Antibody Fv variants against ribosomal protein bS18

The target was small ribosomal subunit protein bS18 from Petrotoga mobilis.

Target sequence: MAYVKKERKRIKKCKLCRDNVEYIDYKDVRKLKEFMNDKGKILPKRINGNCAKHQRMVRTAIQRARKMMLVPYVNE

Starting Fv, numbered sequentially along each chain: VH: QVQLVQSGAEVKKPGASVKVSCKAFGYTFTDDPIHWVRQAPGQGLEWVGWLNPYLGYTRYAQKFQGRVTMTRDTSISTAYMELSRLRSDDTAVYYCARLPILLVSGLDSWGQGTMVTVSS VL: DIQMTQSPSSVSASVGDRVTIACQASQYVEDELNWYQQRPGKAPQLLIYAADNLESGVPSRFSGSGSGTDFTLTINSLQPEDFATYYCQQDYPNTGTFGGGTKLEIK

All structures and changes in binding were predicted computationally, not measured in the laboratory.

1. The mutant VL Y92F + VL P93S scored above the starting design. Both original CDR-L3 residues had rested against target Y73, whereas their replacements only grazed it, and VH V104 gained contact with target R64. Removing the proline may have let the loop settle more favorably, although the effects of the two mutations could not be separated. This mutant became the parent sequence.

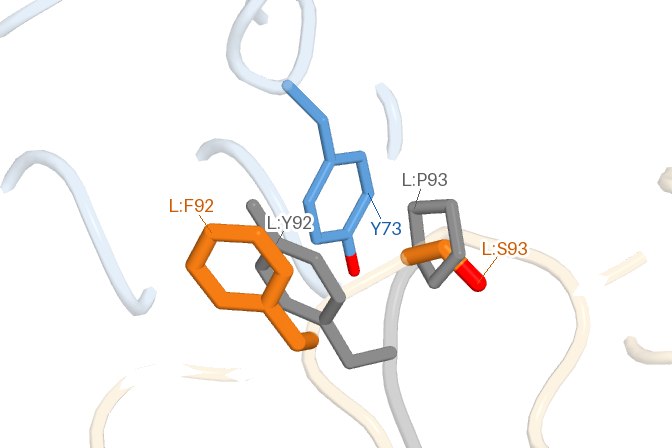
VL Y92F + VL P93S beside target Y73, with old side chains in gray, new ones in orange and target residues in blue. Throughout, dashed lines are the polar contacts of just the one model drawn; a bond that most other predictions lack is treated as absent in the text.

2. VH L51V scored about level with the parent sequence and was not kept. The shorter side chain gave up a marginal CDR-H2 contact with target M69, which VL N94 now met. Other losses, including a salt bridge from VL E30 to target R59, carried no evident net cost.

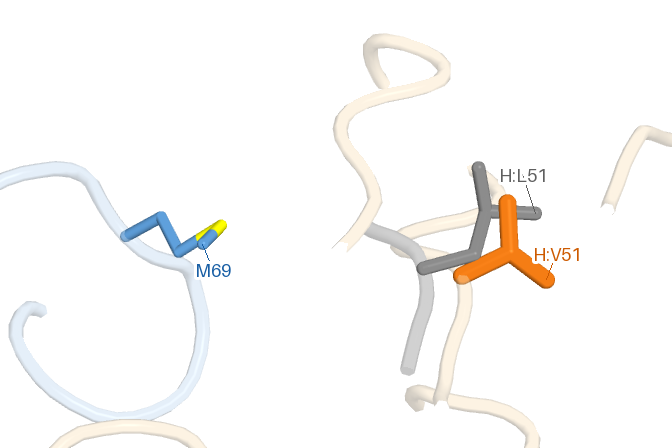
VH L51V near target M69.

3. With VH Y57D + VH V104N, the modelled interface was no better or worse, and the parent sequence stood. The CDR-H2 aspartate lay against target M69 as the tyrosine had. In CDR-H3, valine had covered target Q63, R64 and K67, while asparagine only skirted T60 and R64. New packing of VH L102 against target Y26 and R64 may have compensated.

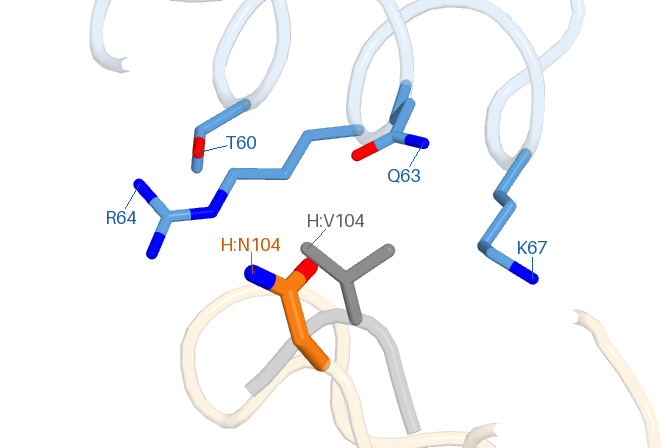
VH V104N with target T60, Q63, R64 and K67.

4. VH L102W + VL E32T scored below the parent sequence. The tryptophan kept the backbone hydrogen bond to target R64 and added packing against Y23 and R64. In CDR-L1, however, the short, neutral threonine lost the glutamate's hydrogen bond to target Q63 and salt bridge to K67, and VL E30 parted from target R59. These polar losses plausibly outweighed the gains, which included a salt bridge from VH D31 to target K27.

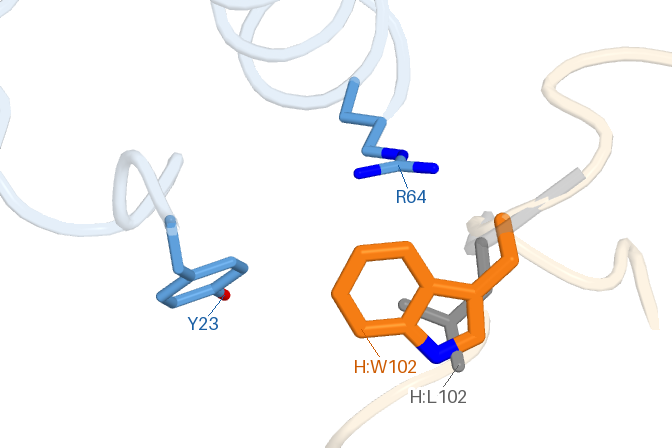
VH L102W beside target Y23 and R64.

5. VL N94S improved the modelled interface greatly and was carried forward. Like the asparagine, this CDR-L3 serine lay against target Y73 and hydrogen-bonded to E76, but it also made a backbone hydrogen bond to E76. In addition, VH R59 formed a salt bridge with that glutamate. The smaller polar side chain probably allowed the target's C-terminal residue to sit more snugly between VH and VL.

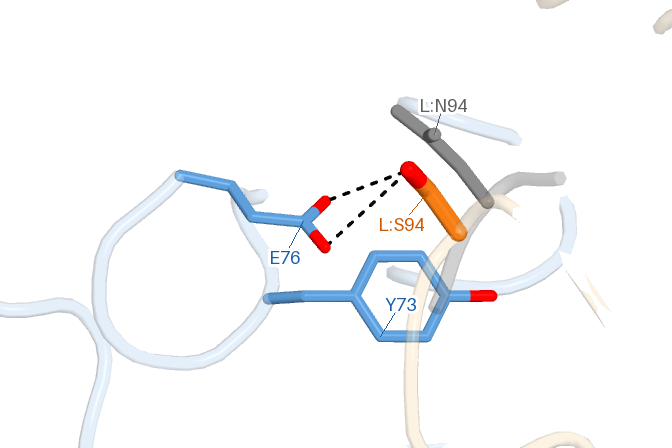
VL N94S with target Y73 and E76.

6. On introducing VH Y54F + VL S93D, the modelled interface deteriorated. VH position 54 remained at the fringe of target M68 with either ring. The serine had lightly touched target Y73 and E76, and its replacement put a negative charge near E76, making repulsion a likely explanation.

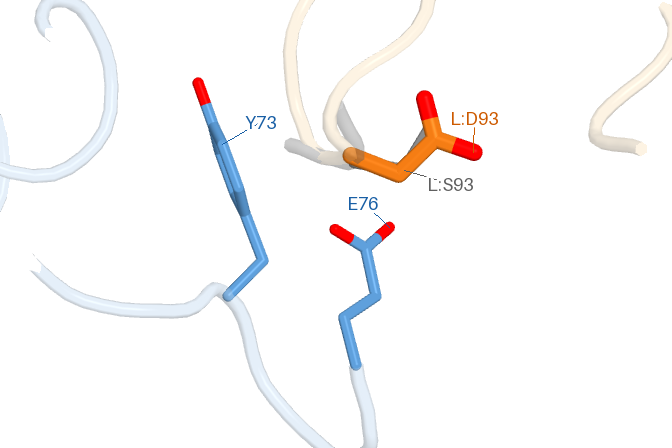
VL S93D near target Y73 and E76.

7. The mutant VH T30D + VL D31Y scored below the parent sequence. Contact between VH position 30 and target M68 stayed minimal, while the CDR-L1 mutation exchanged a salt bridge with target R59 for a hydrogen bond to Q63. The exchange may have been unfavorable beside this basic helix, but the tyrosine's bulk or the new VH charge could also have been responsible.

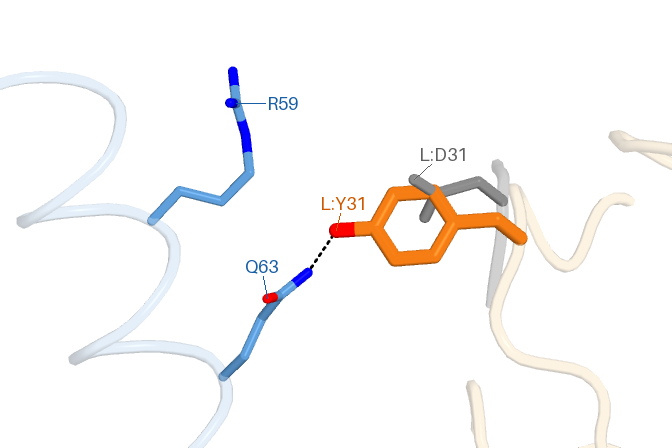
VL D31Y with target R59 and Q63.

8. VH I101L + VL D31G made no appreciable difference and was not retained. The CDR-H3 leucine kept the isoleucine's contacts with target R64 and M68, and met Y26 instead of K67. Glycine removed the salt bridge to target R59, but VL E32 switched from target K67 to R59. A neighboring acid therefore seemed able to stand in for VL D31.

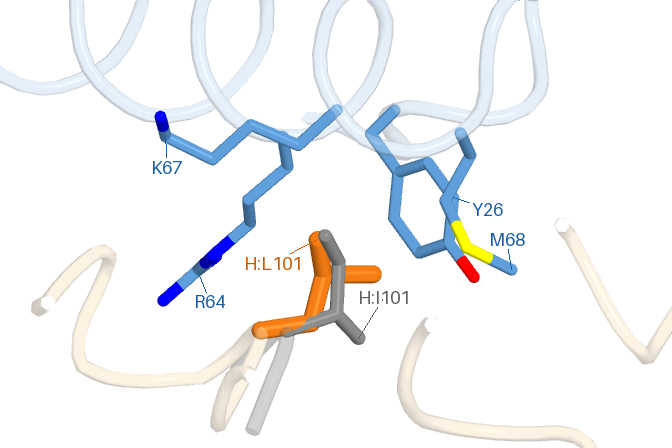
VH I101L among target Y26, R64, K67 and M68.

9. VH T30Q + VL S93M scored far below the parent sequence. Glutamine, like threonine, scarcely reached target M68, whereas methionine pressed against target Y73 and E76, which serine had only brushed. Despite some gains elsewhere, VH W50 lost contact with target Y73, and VH V104 with target Q63 and R64. The longer CDR-L3 side chain may have shifted the target across the binding site.

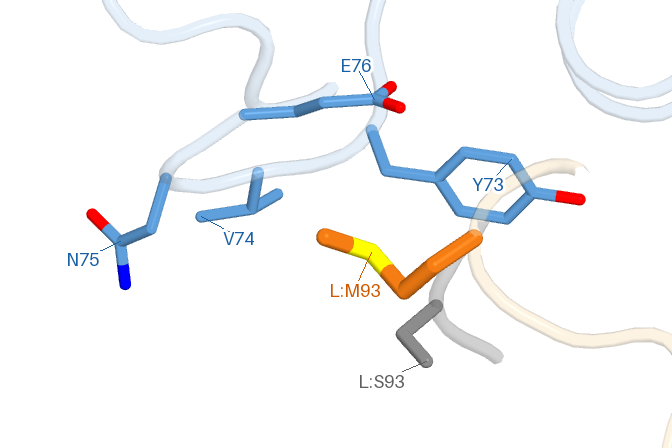
VL S93M alongside target Y73, V74, N75 and E76.

10. The mutations VH I101T + VL S93R caused the modelled interface to deteriorate sharply. The complex could not be placed reliably, so the new contacts were unknown. Threonine would have brought polarity to the place where isoleucine met target R64, K67 and M68, and arginine might have crowded target Y73 and E76 despite its complementary charge.

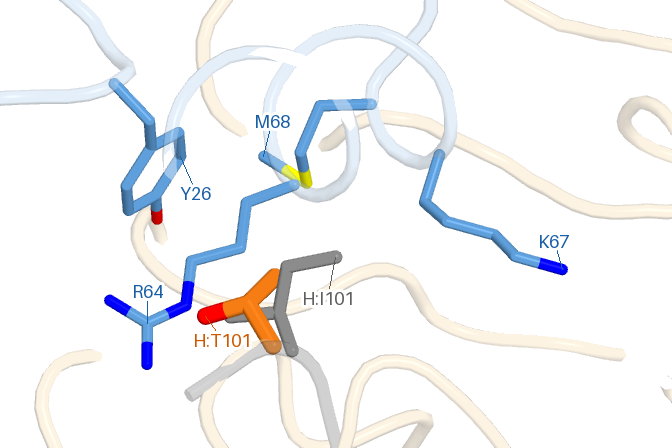
VH I101T with target Y26, R64, K67 and M68.

11. VH I101W + VL D31E also scored far below the parent sequence, again without a dependable arrangement of the complex. Glutamate preserved the charge that had paired with target R59, so the more plausible cause was a tryptophan too large for the isoleucine's site beside target R64 and M68. No contacts were available to confirm this.

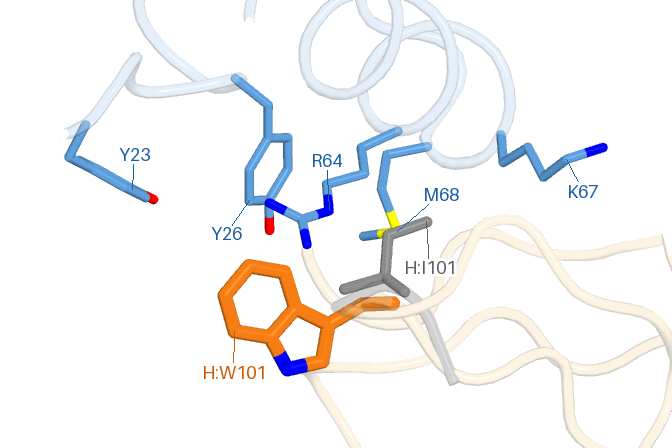
VH I101W with target Y23, Y26, R64, K67 and M68.

12. With VH Y54D + VH I101V, the modelled interface improved, and both mutations entered the parent sequence. VH position 54 remained peripheral to target M68. Valine kept the packing against target R64 and M68 and added Y26, while giving up K67 and the backbone hydrogen bond to R64. VH L102 settled against target Y26 and R64 as VH V104 withdrew from R64 and K67. A compact hydrophobic residue may have let CDR-H3 repack, although the aspartate could also have contributed.

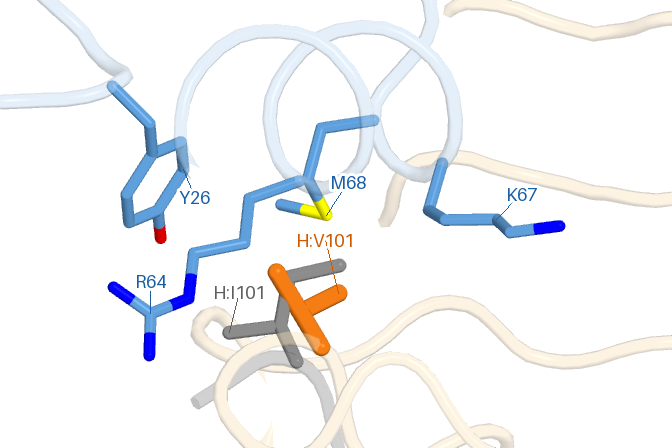
VH I101V among target Y26, R64, K67 and M68.

13. VH L102P + VL S93G scored far below the new parent sequence. Proline retained the backbone hydrogen bond to target R64 but lost the leucine's packing against Y26 and R64. Glycine lost the serine's slight contact with target E76, and the backbone hydrogen bond between VL S94 and E76 disappeared. Reduced hydrophobic contact in CDR-H3 and a more flexible CDR-L3 may both have mattered.

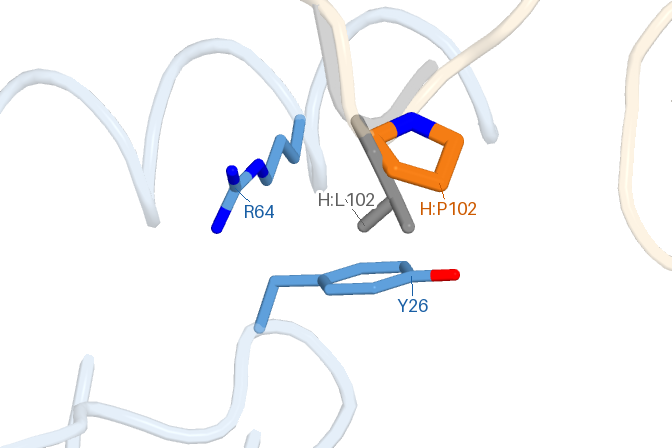
VH L102P beside target Y26 and R64.

14. For VH N52F + VH L99E, the modelled interface deteriorated severely, and no trustworthy binding geometry emerged. The CDR-H2 asparagine had lain against target M68 and hydrogen-bonded to its backbone, a bond that a phenylalanine side chain cannot make. The leucine had packed against target K67, and a glutamate there may have been costly to bury even next to a lysine.

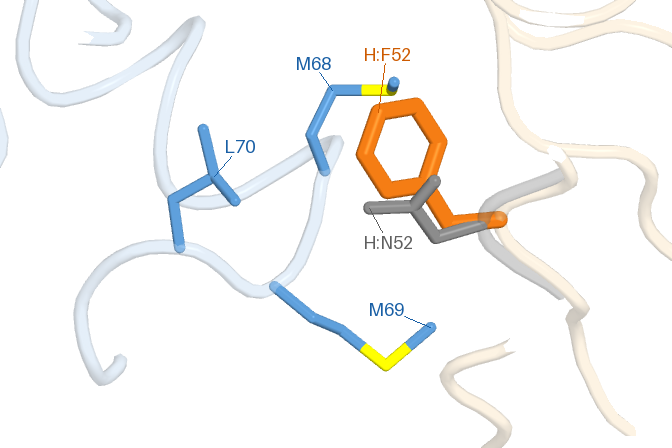
VH N52F, with the mutant laid onto the parent sequence's pose, near target M68, M69 and L70.

15. VH D31N scored on a par with the parent sequence and was not adopted. Both side chains made only glancing contact with target Y26 and M68, suggesting that the charge at this CDR-H1 position mattered little.

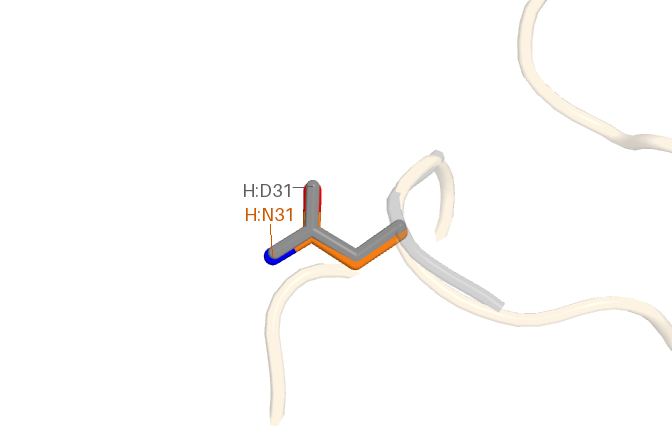
VH D31N, with no target residue close enough to be drawn.

16. The single mutation VH L99H scored below the parent sequence. Histidine still lay against target K67, and VH P100, V101 and L103 gained contacts with that lysine. However, the salt bridges from VL E32 to target K67 and from VL D31 to target R59 were lost, as was the packing of VH V104 against target Q63. The polar ring may have rearranged the lysine's surroundings at the expense of CDR-L1.

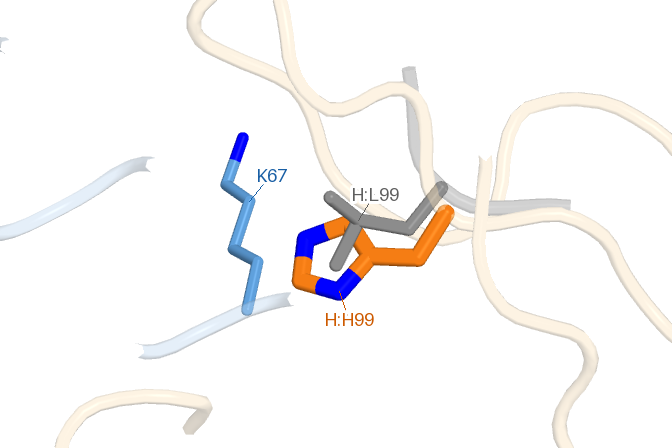
VH L99H beside target K67.

17. With VH D32F + VL D31A, the modelled interface deteriorated markedly. The VH aspartate had grazed target M68 and the VL aspartate had paired with target R59, but neither replacement held a consistent contact. Because loss of the same salt bridge had been tolerated in mutant 8, the contacts did not fully explain so large a decline.

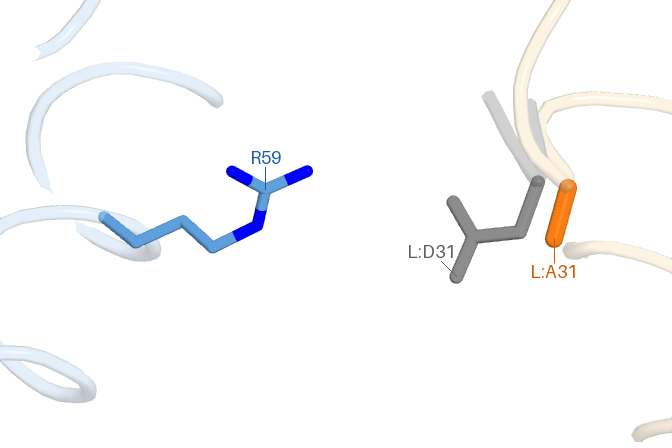
VL D31A near target R59.

The best design was mutant 12, which carried VH Y54D + VH I101V + VL Y92F + VL P93S + VL N94S. It scored far above the starting design, and its interface was predicted with confidence.

Final Fv: VH: QVQLVQSGAEVKKPGASVKVSCKAFGYTFTDDPIHWVRQAPGQGLEWVGWLNPDLGYTRYAQKFQGRVTMTRDTSISTAYMELSRLRSDDTAVYYCARLPVLLVSGLDSWGQGTMVTVSS VL: DIQMTQSPSSVSASVGDRVTIACQASQYVEDELNWYQQRPGKAPQLLIYAADNLESGVPSRFSGSGSGTDFTLTINSLQPEDFATYYCQQDFSSTGTFGGGTKLEIK

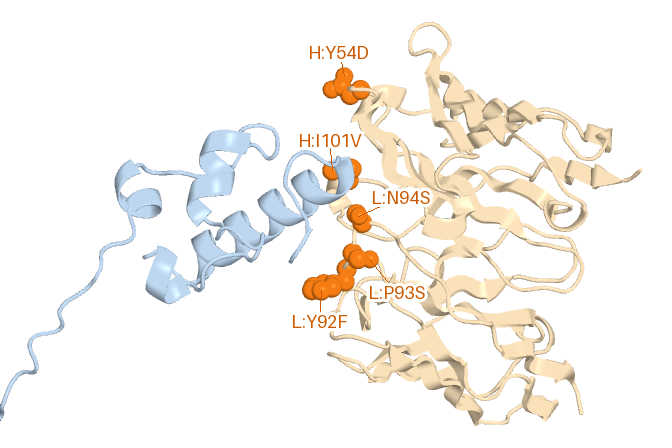
The final complex, with the target in pale blue, the binder in pale orange and side chains that differ from the start as orange spheres.

Taken together, the predictions favored a binder that met the target's basic helix with both acidic and aliphatic side chains. VL E30 and D31 paired with target R59, while VL E32 and D91 paired with target K67, beside which VH position 99 preferred leucine to histidine. The target patch of Y26, R64 and M68 suited valine, isoleucine or leucine at VH 101 and leucine at VH 102. Around target M68 and M69, VH P33, W50 and Y57 supplied packing, and the amide of VH N52 bonded to the target backbone. At target Y73 and E76, the predictions favored small polar residues at VL 93 and 94, supported by VH R59, with VL S94 the clearest individual gain.

The predictions argued against acidic or long side chains, or glycine, at VL 93, and against threonine or tryptophan at VH 101, proline at VH 102, phenylalanine at VH 32 or 52, and removal of the charge at VL 32. Each of these was examined only alongside another mutation, so their individual costs remained inferences.